# Fitting a minibinder to TsaE

How can a small protein cover a greasy patch that is bordered by negative charge? That is the problem posed by this site on the bacterial tRNA threonylcarbamoyladenosine biosynthesis protein TsaE, where hydrophobic side chains lie among glutamates and serines. All structures and binding effects here are computed estimates that only experiments could confirm.

The target sequence is: MTKHTLTLHEDELEKIIALLDKNIQDRDVVVLLQGDLASGKTTLVQNYLKYNEIQSEVTSPTFCLQNVYDGDIYHYDVYNKTLEEFISLGLLEEFEKKGIHFVEWGDDTLVELLTSYGFDIIKIKIEKLENKRRYTIYA

The starting binder, a 68-residue minibinder, is: MNFTDEERREGRRRFRLMMQAILALPDDPEILAQGKAAMRELLARSPEFTDASKRILEDAMDRREAAL

Structure prediction before any mutation:
């Protein structure tokens, strides 16, 4: 995986979205979002839809596990699930669907598992700083 | 080893089914030990399970045993 780091103010989020789009390259891909609570994982998904002109309303999928948005965009939150529950519920097979899969809280074990089954992976670490966020993209 | 897309899809399906079986085993130490042994034998002859998936399945059984 290649690594790229951007430290951005809230009004510069189009820059991380542009970088993400460049790495997606119209592929079917799983984008894992890692960061502490309130680091901006859901906000990144909101801005992805905004800057790609997709009108769906983005909400956190923490309690429903999966939200589906226009444009073959799937949004997951695995914070409250063990990896075993994730697998047993068939969520690994949901990633086979065409499109872009945003996964909040996916850990490196999930990255290894998905890679072993041939999924295309992008990982984004988000660190909240005082007036900025630092985005590290692994592609 | 290069898996086709169909082989990868089938491997993922079998991985889910095996995990469901592990989670459905009774909380009984003899049943869990027998299930773990049977799983290890199956995994040893099942190339459709990736090394990562095999490790995750073994960890799931170990956690079931540890929780007794």
């Amino acid at each position: 995986m290649t690594k790229h780091t951007l430290t951005l103010h809230e009004d510069e989020l189009e820059k991380i979205i542009a970088l993400l789009d460049k790495n997606i390259q119209d592929r079917d891909v799983v984008v894992l979002l890692q960061g502490d609570l309130a680091s901006g994982k859901t906000t990144l998904v909101q801005n992805y839809l905004k800057y790609n002109e997709i009108q769906s309303e983005v909400t956190s999928p923490t309690f429903c596990l999966q939200n589906v948005y226009d444009g073959d965009i799937y949004h997951y939150d695995v914070y409250n699930k063990t990896l075993e529950e994730f697998i047993s519920l068939g969520l690994l097979e949901e990633f086979e669907k065409k499109g872009i899969h945003f996964v909040e809280w996916g850990d490196d074990t999930l990255v290894e598992l998905l890679t072993s089954y041939g999924f295309d992976i992008i990982k984004i670490k988000i660190e909240k700083l005082e007036n900025k966020r630092r985005y590290t993209i692994y592609a | 080893m290069n898996f086709t897309d169909e082989e990868r899809r089938e491997g993922r399906r079998r991985f889910r089914l095996m995990m469901q079986a592990i989670l459905a085993l009774p909380d009984d130490p003899e049943i869990l030990a027998q299930g773990k042994a049977a799983m290890r034998e199956l995994l040893a002859r099942s190339p459709e399970f990736t090394d990562a998936s095999k490790r995750i399945l073994e960890d799931a059984m170990d956690r079931r045993e540890a929780a007794l």

The binder meets the site mainly with its first and third helices and the loop leading into the third. The target offers a nonpolar surface built from L83, I87, L92, L113, Y117 and F119, along with acidic E84, E93, E96 and E112. Each variant is made from the current lead and compared with it, beginning with the starting binder. All mutations are in the binder.

## The two contact helices

What happens when R8L and L23P are made in helix 1? The variant is predicted to bind far worse. L8 rests against target Y117, which the arginine only grazed, but P23 gives up the leucine's contact with target E84. Proline also lacks the backbone NH that a helix needs, making it a likely, though untested, culprit.

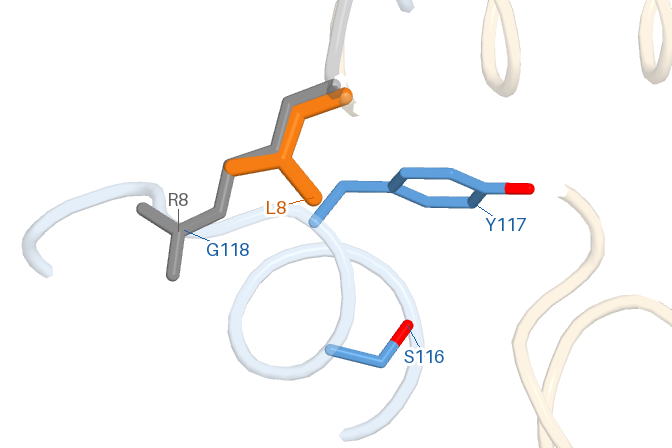
R8L near target S116, Y117 and G118, with the old side chain gray, the new one orange and target residues blue. In every panel, a dashed line is a polar contact in that particular model; some don't hold up in repeat predictions, and the text doesn't count them.

How do R16Y, L23M and E48K fare together? They rank far worse, and the variant cannot be placed reliably on the target. In the lead, R16 in helix 1 lies against target S88 and forms a salt bridge with E93, while L23 touches target E84 and the loop residue E48 brushes Y117. Tyrosine cannot supply that charge pairing, which may explain part of the loss.

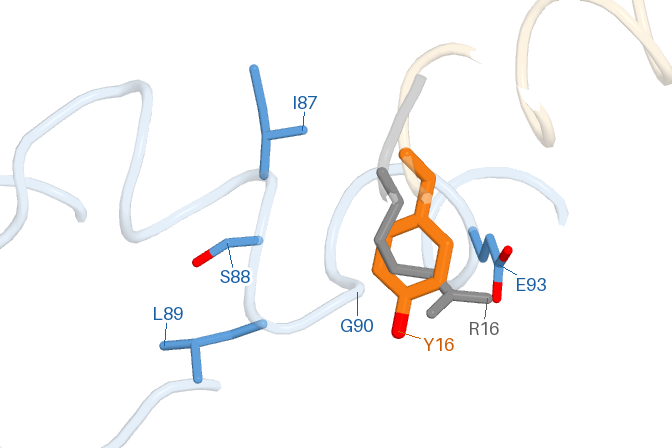
R16Y beside target I87, S88, G90 and E93.

What about R8A with A52V? This pair is predicted to bind better and becomes the current lead. A8, like the arginine before it, hardly reaches target Y117. In helix 3, A52 touched only target E112, whereas valine also reaches L113 and S116. Its extra methyl groups plausibly fill spare room. Binder R16 also picks up target G90.

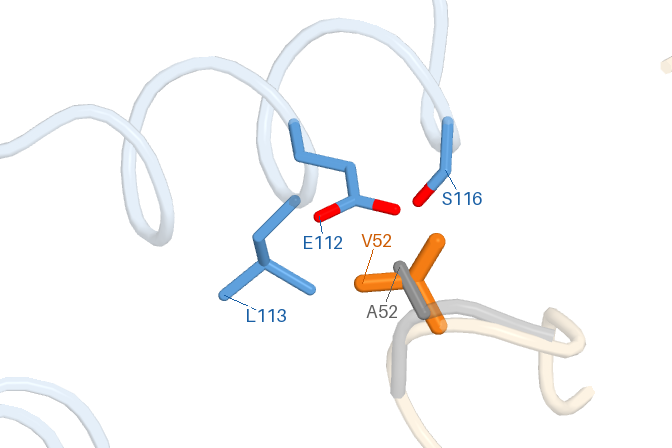
A52V with target E112, L113 and S116.

## Helix 1 and the hydrophobic patch

What do neighboring tyrosines, F15Y and R16Y, do? The result ranks far worse, with no trustworthy binding position. F15 had nestled against target I87, L92 and L113, where an added hydroxyl might find no polar partner. R16Y again removes the charge that paired with target E93, so either mutation could be responsible.

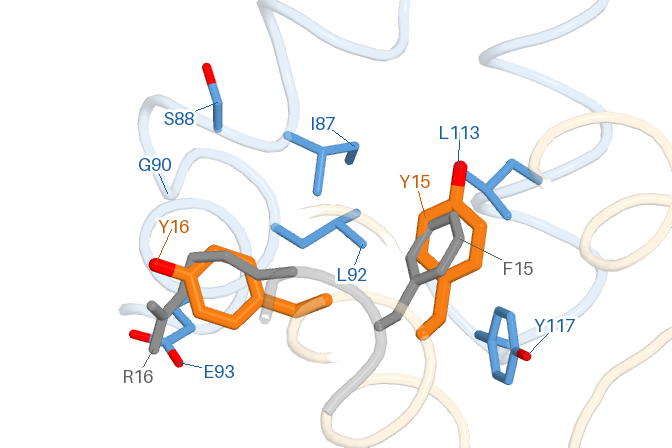
F15Y and R16Y among target I87, S88, L92, E93 and L113.

Where do M1I, R12Q and S53G leave the design? It is predicted to bind worse. Position 1 stays off the interface. Q12 keeps the arginine's contacts with target L92, E96, Y117 and F119, but trades the E96 salt bridge for a hydrogen bond. G53 loses the serine's hydrogen bond and packing with target Y117, and glycine may also loosen helix 3.

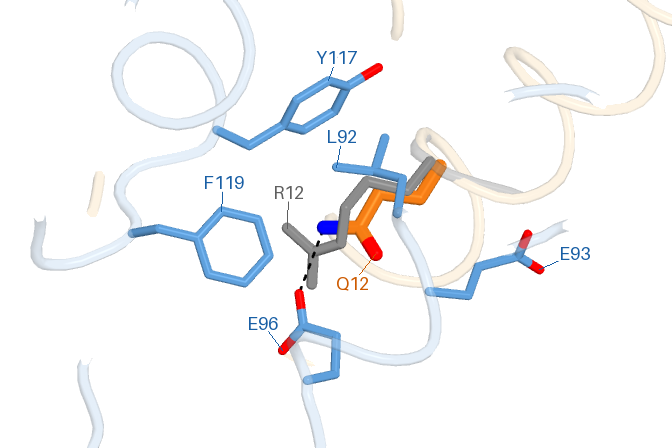
R12Q facing target L92, E96, Y117 and F119.

How does F15Y behave alongside Q20L? This variant ranks far worse. Y15 touches the same target residues as phenylalanine, I87, L92 and L113, so any cost may come from burying its hydroxyl. L20 still lies against target S88 but cannot make the glutamine's hydrogen bond to that residue's backbone.

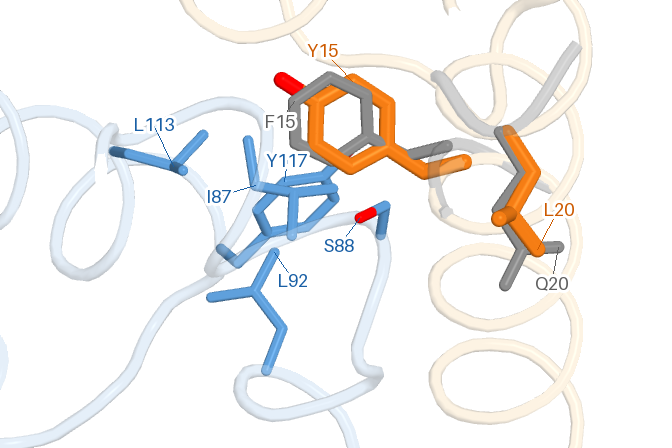
F15Y and Q20L with target I87, S88, L92 and L113.

What follows from A8V, R9L and R12E? Predicted binding is far worse. V8 merely skims target E96, and L9 touches it as R9 did. E12, however, replaces a salt bridge to E96 with a nearby like charge and loses target F119. Repulsion is a reasonable explanation, although the hydrogen bond from binder S53 to target Y117 also disappears.

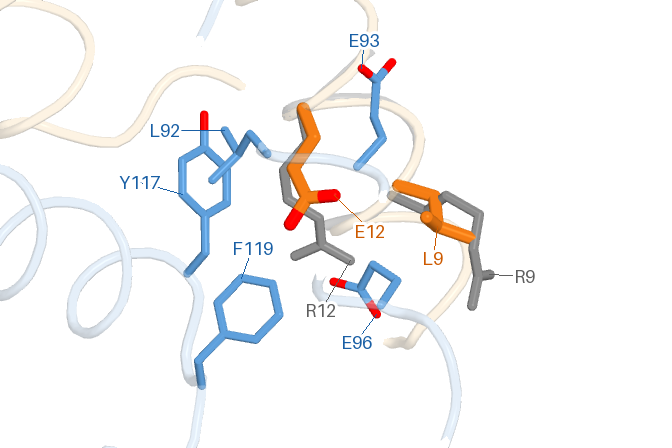
R12E and R9L near target L92, E93, E96 and F119.

What if R16Q is paired with R55H? The design ranks far worse. Q16 touches target I87 and G90 but loses S88 and the salt bridge to E93. On helix 3, H55 makes no lasting contact where arginine had paired with target E112. Two charge pairs vanish together, so this variant alone cannot say which matters more.

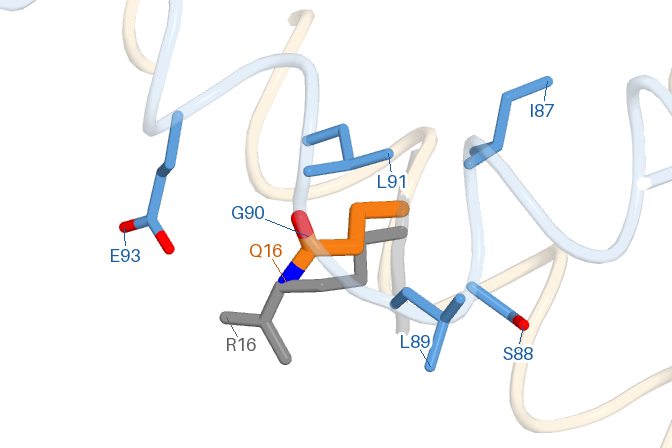
R16Q beside target I87, S88, G90 and E93.

How does helix 1 respond to R9V, R12Y and M19A? The variant is predicted to bind far worse. V9 lets go of target E96. Y12 gives up the E96 salt bridge but reaches target L114 and hydrogen-bonds to the backbone of L92. A19 keeps only target I87, losing E84 and S88. Binder R13 now pairs with E96, yet R16 and Q20 lose their contact and backbone hydrogen bond, respectively, with target S88. The ring may be nudging the helix out of place.

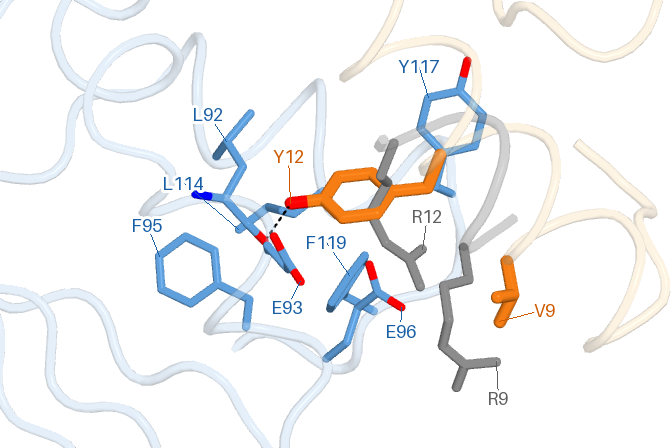
R12Y and R9V with target L92, E96, L114, Y117 and F119.

What does M19A do in the company of S53A and R55E? The variant ranks about the same, and the lead is unchanged. This time A19 retains target E84, I87 and S88. A53 rests on target Y117 without a hydrogen bond, while the backbone of binder E48 gains one to it. E55 abandons target E112. That salt bridge seems dispensable here, which points toward R16Q as the costlier partner of R55H.

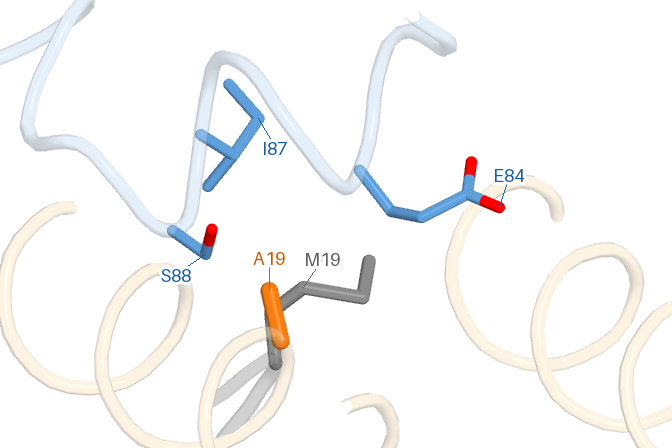
M19A against target E84, I87 and S88.

What comes of F15H, L43F and D62N? Together they are predicted to bind worse. H15 retains target I87, L92 and L113, and neither position 43 in helix 2 nor position 62 in helix 3 holds a target contact before or after. Binder F3 and the E48 backbone gain contacts with target Y117, while R16 loses G90. These contacts do not explain the decline.

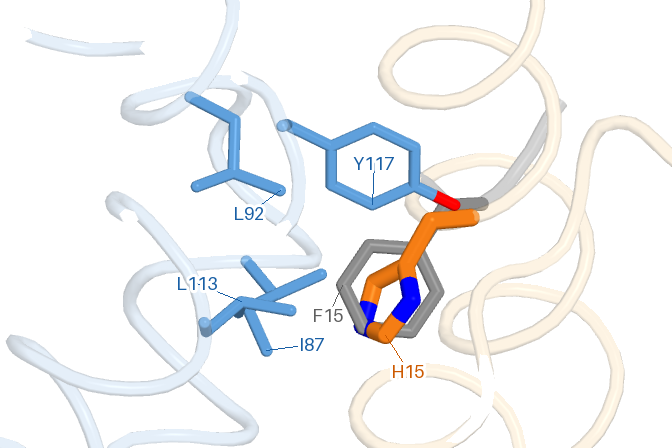
F15H among target I87, L92, L113 and Y117.

## Around target Y117

How do A8R, F15M and F49L compare? They rank better and are carried forward as the current lead. The restored R8 now lies against target Y117, and the backbone of binder G11 gains a hydrogen bond to it. M15 keeps target I87 and L113 but releases L92, while L49 in the loop remains marginal to Y117. A slimmer residue at 15 may let helix 1 settle differently, though no mutation is tested alone.

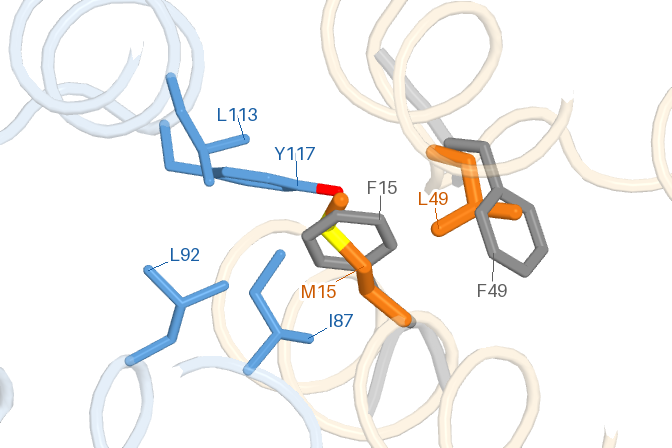
F15M and F49L with target I87, L92, L113 and Y117.

What is the effect of M15W with T50E? The variant is predicted to bind far worse and finds no dependable placement. Tryptophan may be too bulky for methionine's spot against target I87 and L113. In the loop, T50 had hydrogen-bonded to target S116 and leaned on Y117, an arrangement that a longer, charged glutamate may not reproduce.

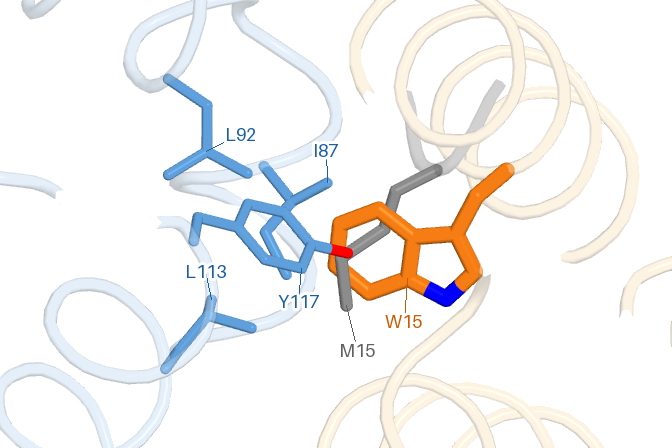
M15W near target I87, L92, L113 and Y117.

And R12L with A60D? The ranking is essentially unchanged, so the lead stays. L12 keeps target L92, E96, Y117 and F119 and adds E93, but loses the E96 salt bridge and a hydrogen bond to the Y117 backbone. Binder R8 takes over the pairing with E96. D60 still touches target E84, now bringing a like charge close. Position 12 seems able to do without charge, though a gain there could be masking a cost at 60.

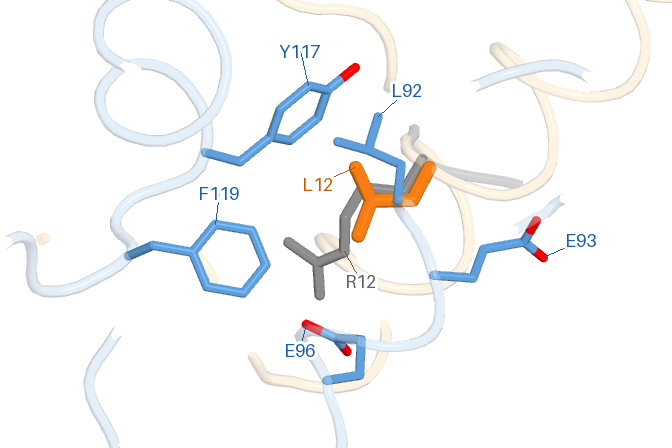
R12L with target L92, E93, E96, Y117 and F119.

Where do R12I, M15H and I56L land? This variant is predicted to bind better and becomes the current lead. I12 gives up the arginine's polar bonds but covers target L92, E93, E96, Y117 and F119, suggesting that a compact hydrocarbon suits this mostly greasy spot. H15 holds target I87 and L113, as methionine did. L56 in helix 3 keeps target T109 and L113 but loses L83. Binder F3, R8 and R16 newly reach target Y117, F119 and I87, respectively. Histidine at 15 has now accompanied both a loss and a gain, so its value may depend on its neighbors.

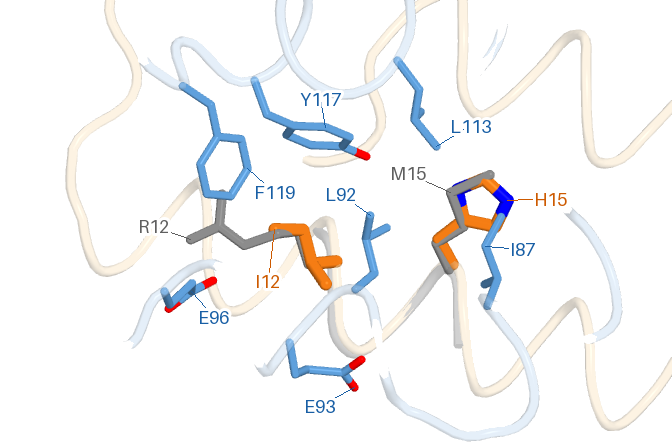
R12I and M15H with target I87, L92, E96, L113, Y117 and F119.

## The rim of the interface

What do R8E, M19K and L49W bring? They rank far worse, and the binder's position becomes uncertain. R8 had covered target Y117 and F119, near acidic E96, where glutamate could be repelled. K19 puts a charge where methionine met target E84 and I87, and W49 adds bulk where leucine only brushed Y117. Any of these could contribute.

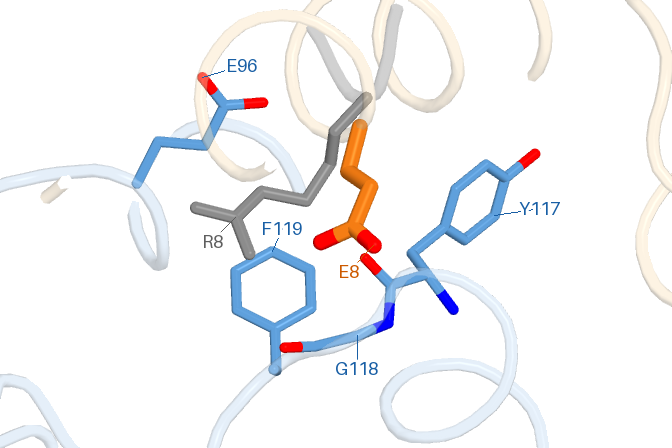
R8E, with the variant laid onto the earlier design's pose, near target E96, Y117 and F119.

How does R8E fare with Q20L instead? Predicted binding is again far worse. E8 keeps target Y117 but loses F119. L20 forfeits the hydrogen bond to the target S88 backbone. Binder R16 picks that bond up but no longer packs against target E93. Both mutations have appeared only in poorly ranked variants, so their costs cannot be separated.

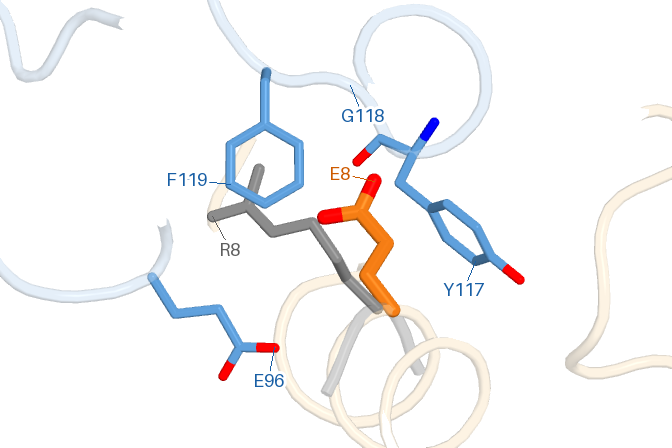
R8E beside target E96, Y117, G118 and F119.

What happens in helix 3 with V52T and R63Q? The variant ranks level with the lead, which is retained. Threonine, shaped much like valine, keeps target E112 and L113 but loses S116. Q63 only skims target E84, where arginine formed a salt bridge, and binder A60 loses E84 too. This edge appears forgiving.

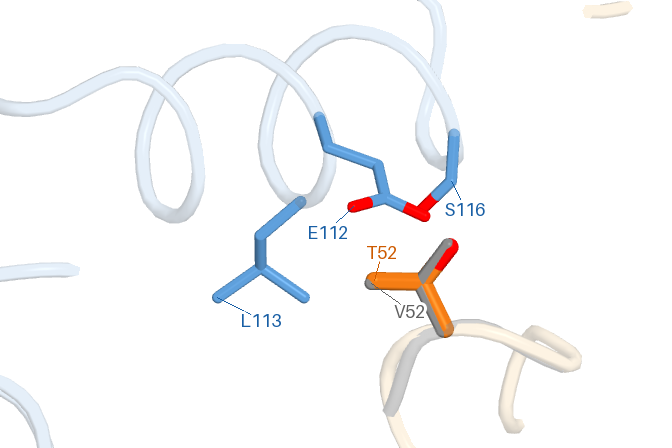
V52T with target E112, L113 and S116.

## The whole interface

The best design overall carries R12I, F15H, F49L, A52V and I56L, with position 8 back at arginine. It ranks far better than the starting binder, and its interface is predicted with confidence.

Its sequence is: MNFTDEERREGIRRHRLMMQAILALPDDPEILAQGKAAMRELLARSPELTDVSKRLLEDAMDRREAAL

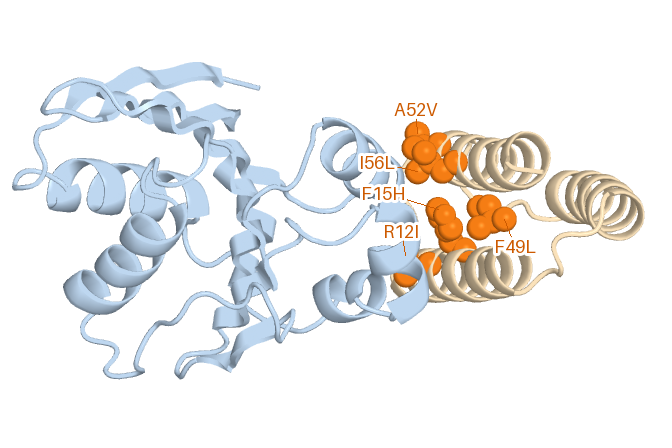
The final complex, with the target pale blue, the binder pale orange and side chains that differ from the start as orange spheres.

What, then, does TsaE want? With the caution that mutations were always tested in groups, the predictions favor a compact hydrophobic residue at binder position 12 over target L92, Y117 and F119, and a medium-sized one, methionine or in some settings histidine, at 15 against I87 and L113. On helix 3, they favor a small branched side chain at 52 and an aliphatic one at 56, both meeting target L113.

Around this core, they favor keeping binder R16 paired with target E93, Q20 bonded to the S88 backbone, T50 bonded to S116, and R8 lying over Y117 and F119. The salt bridges from binder R55 and R63 look more negotiable. The predictions argue against glutamate at binder positions 8 or 12, tyrosine at 12, 15 or 16, tryptophan at 15, and proline or glycine at the helical positions 23 and 53, respectively.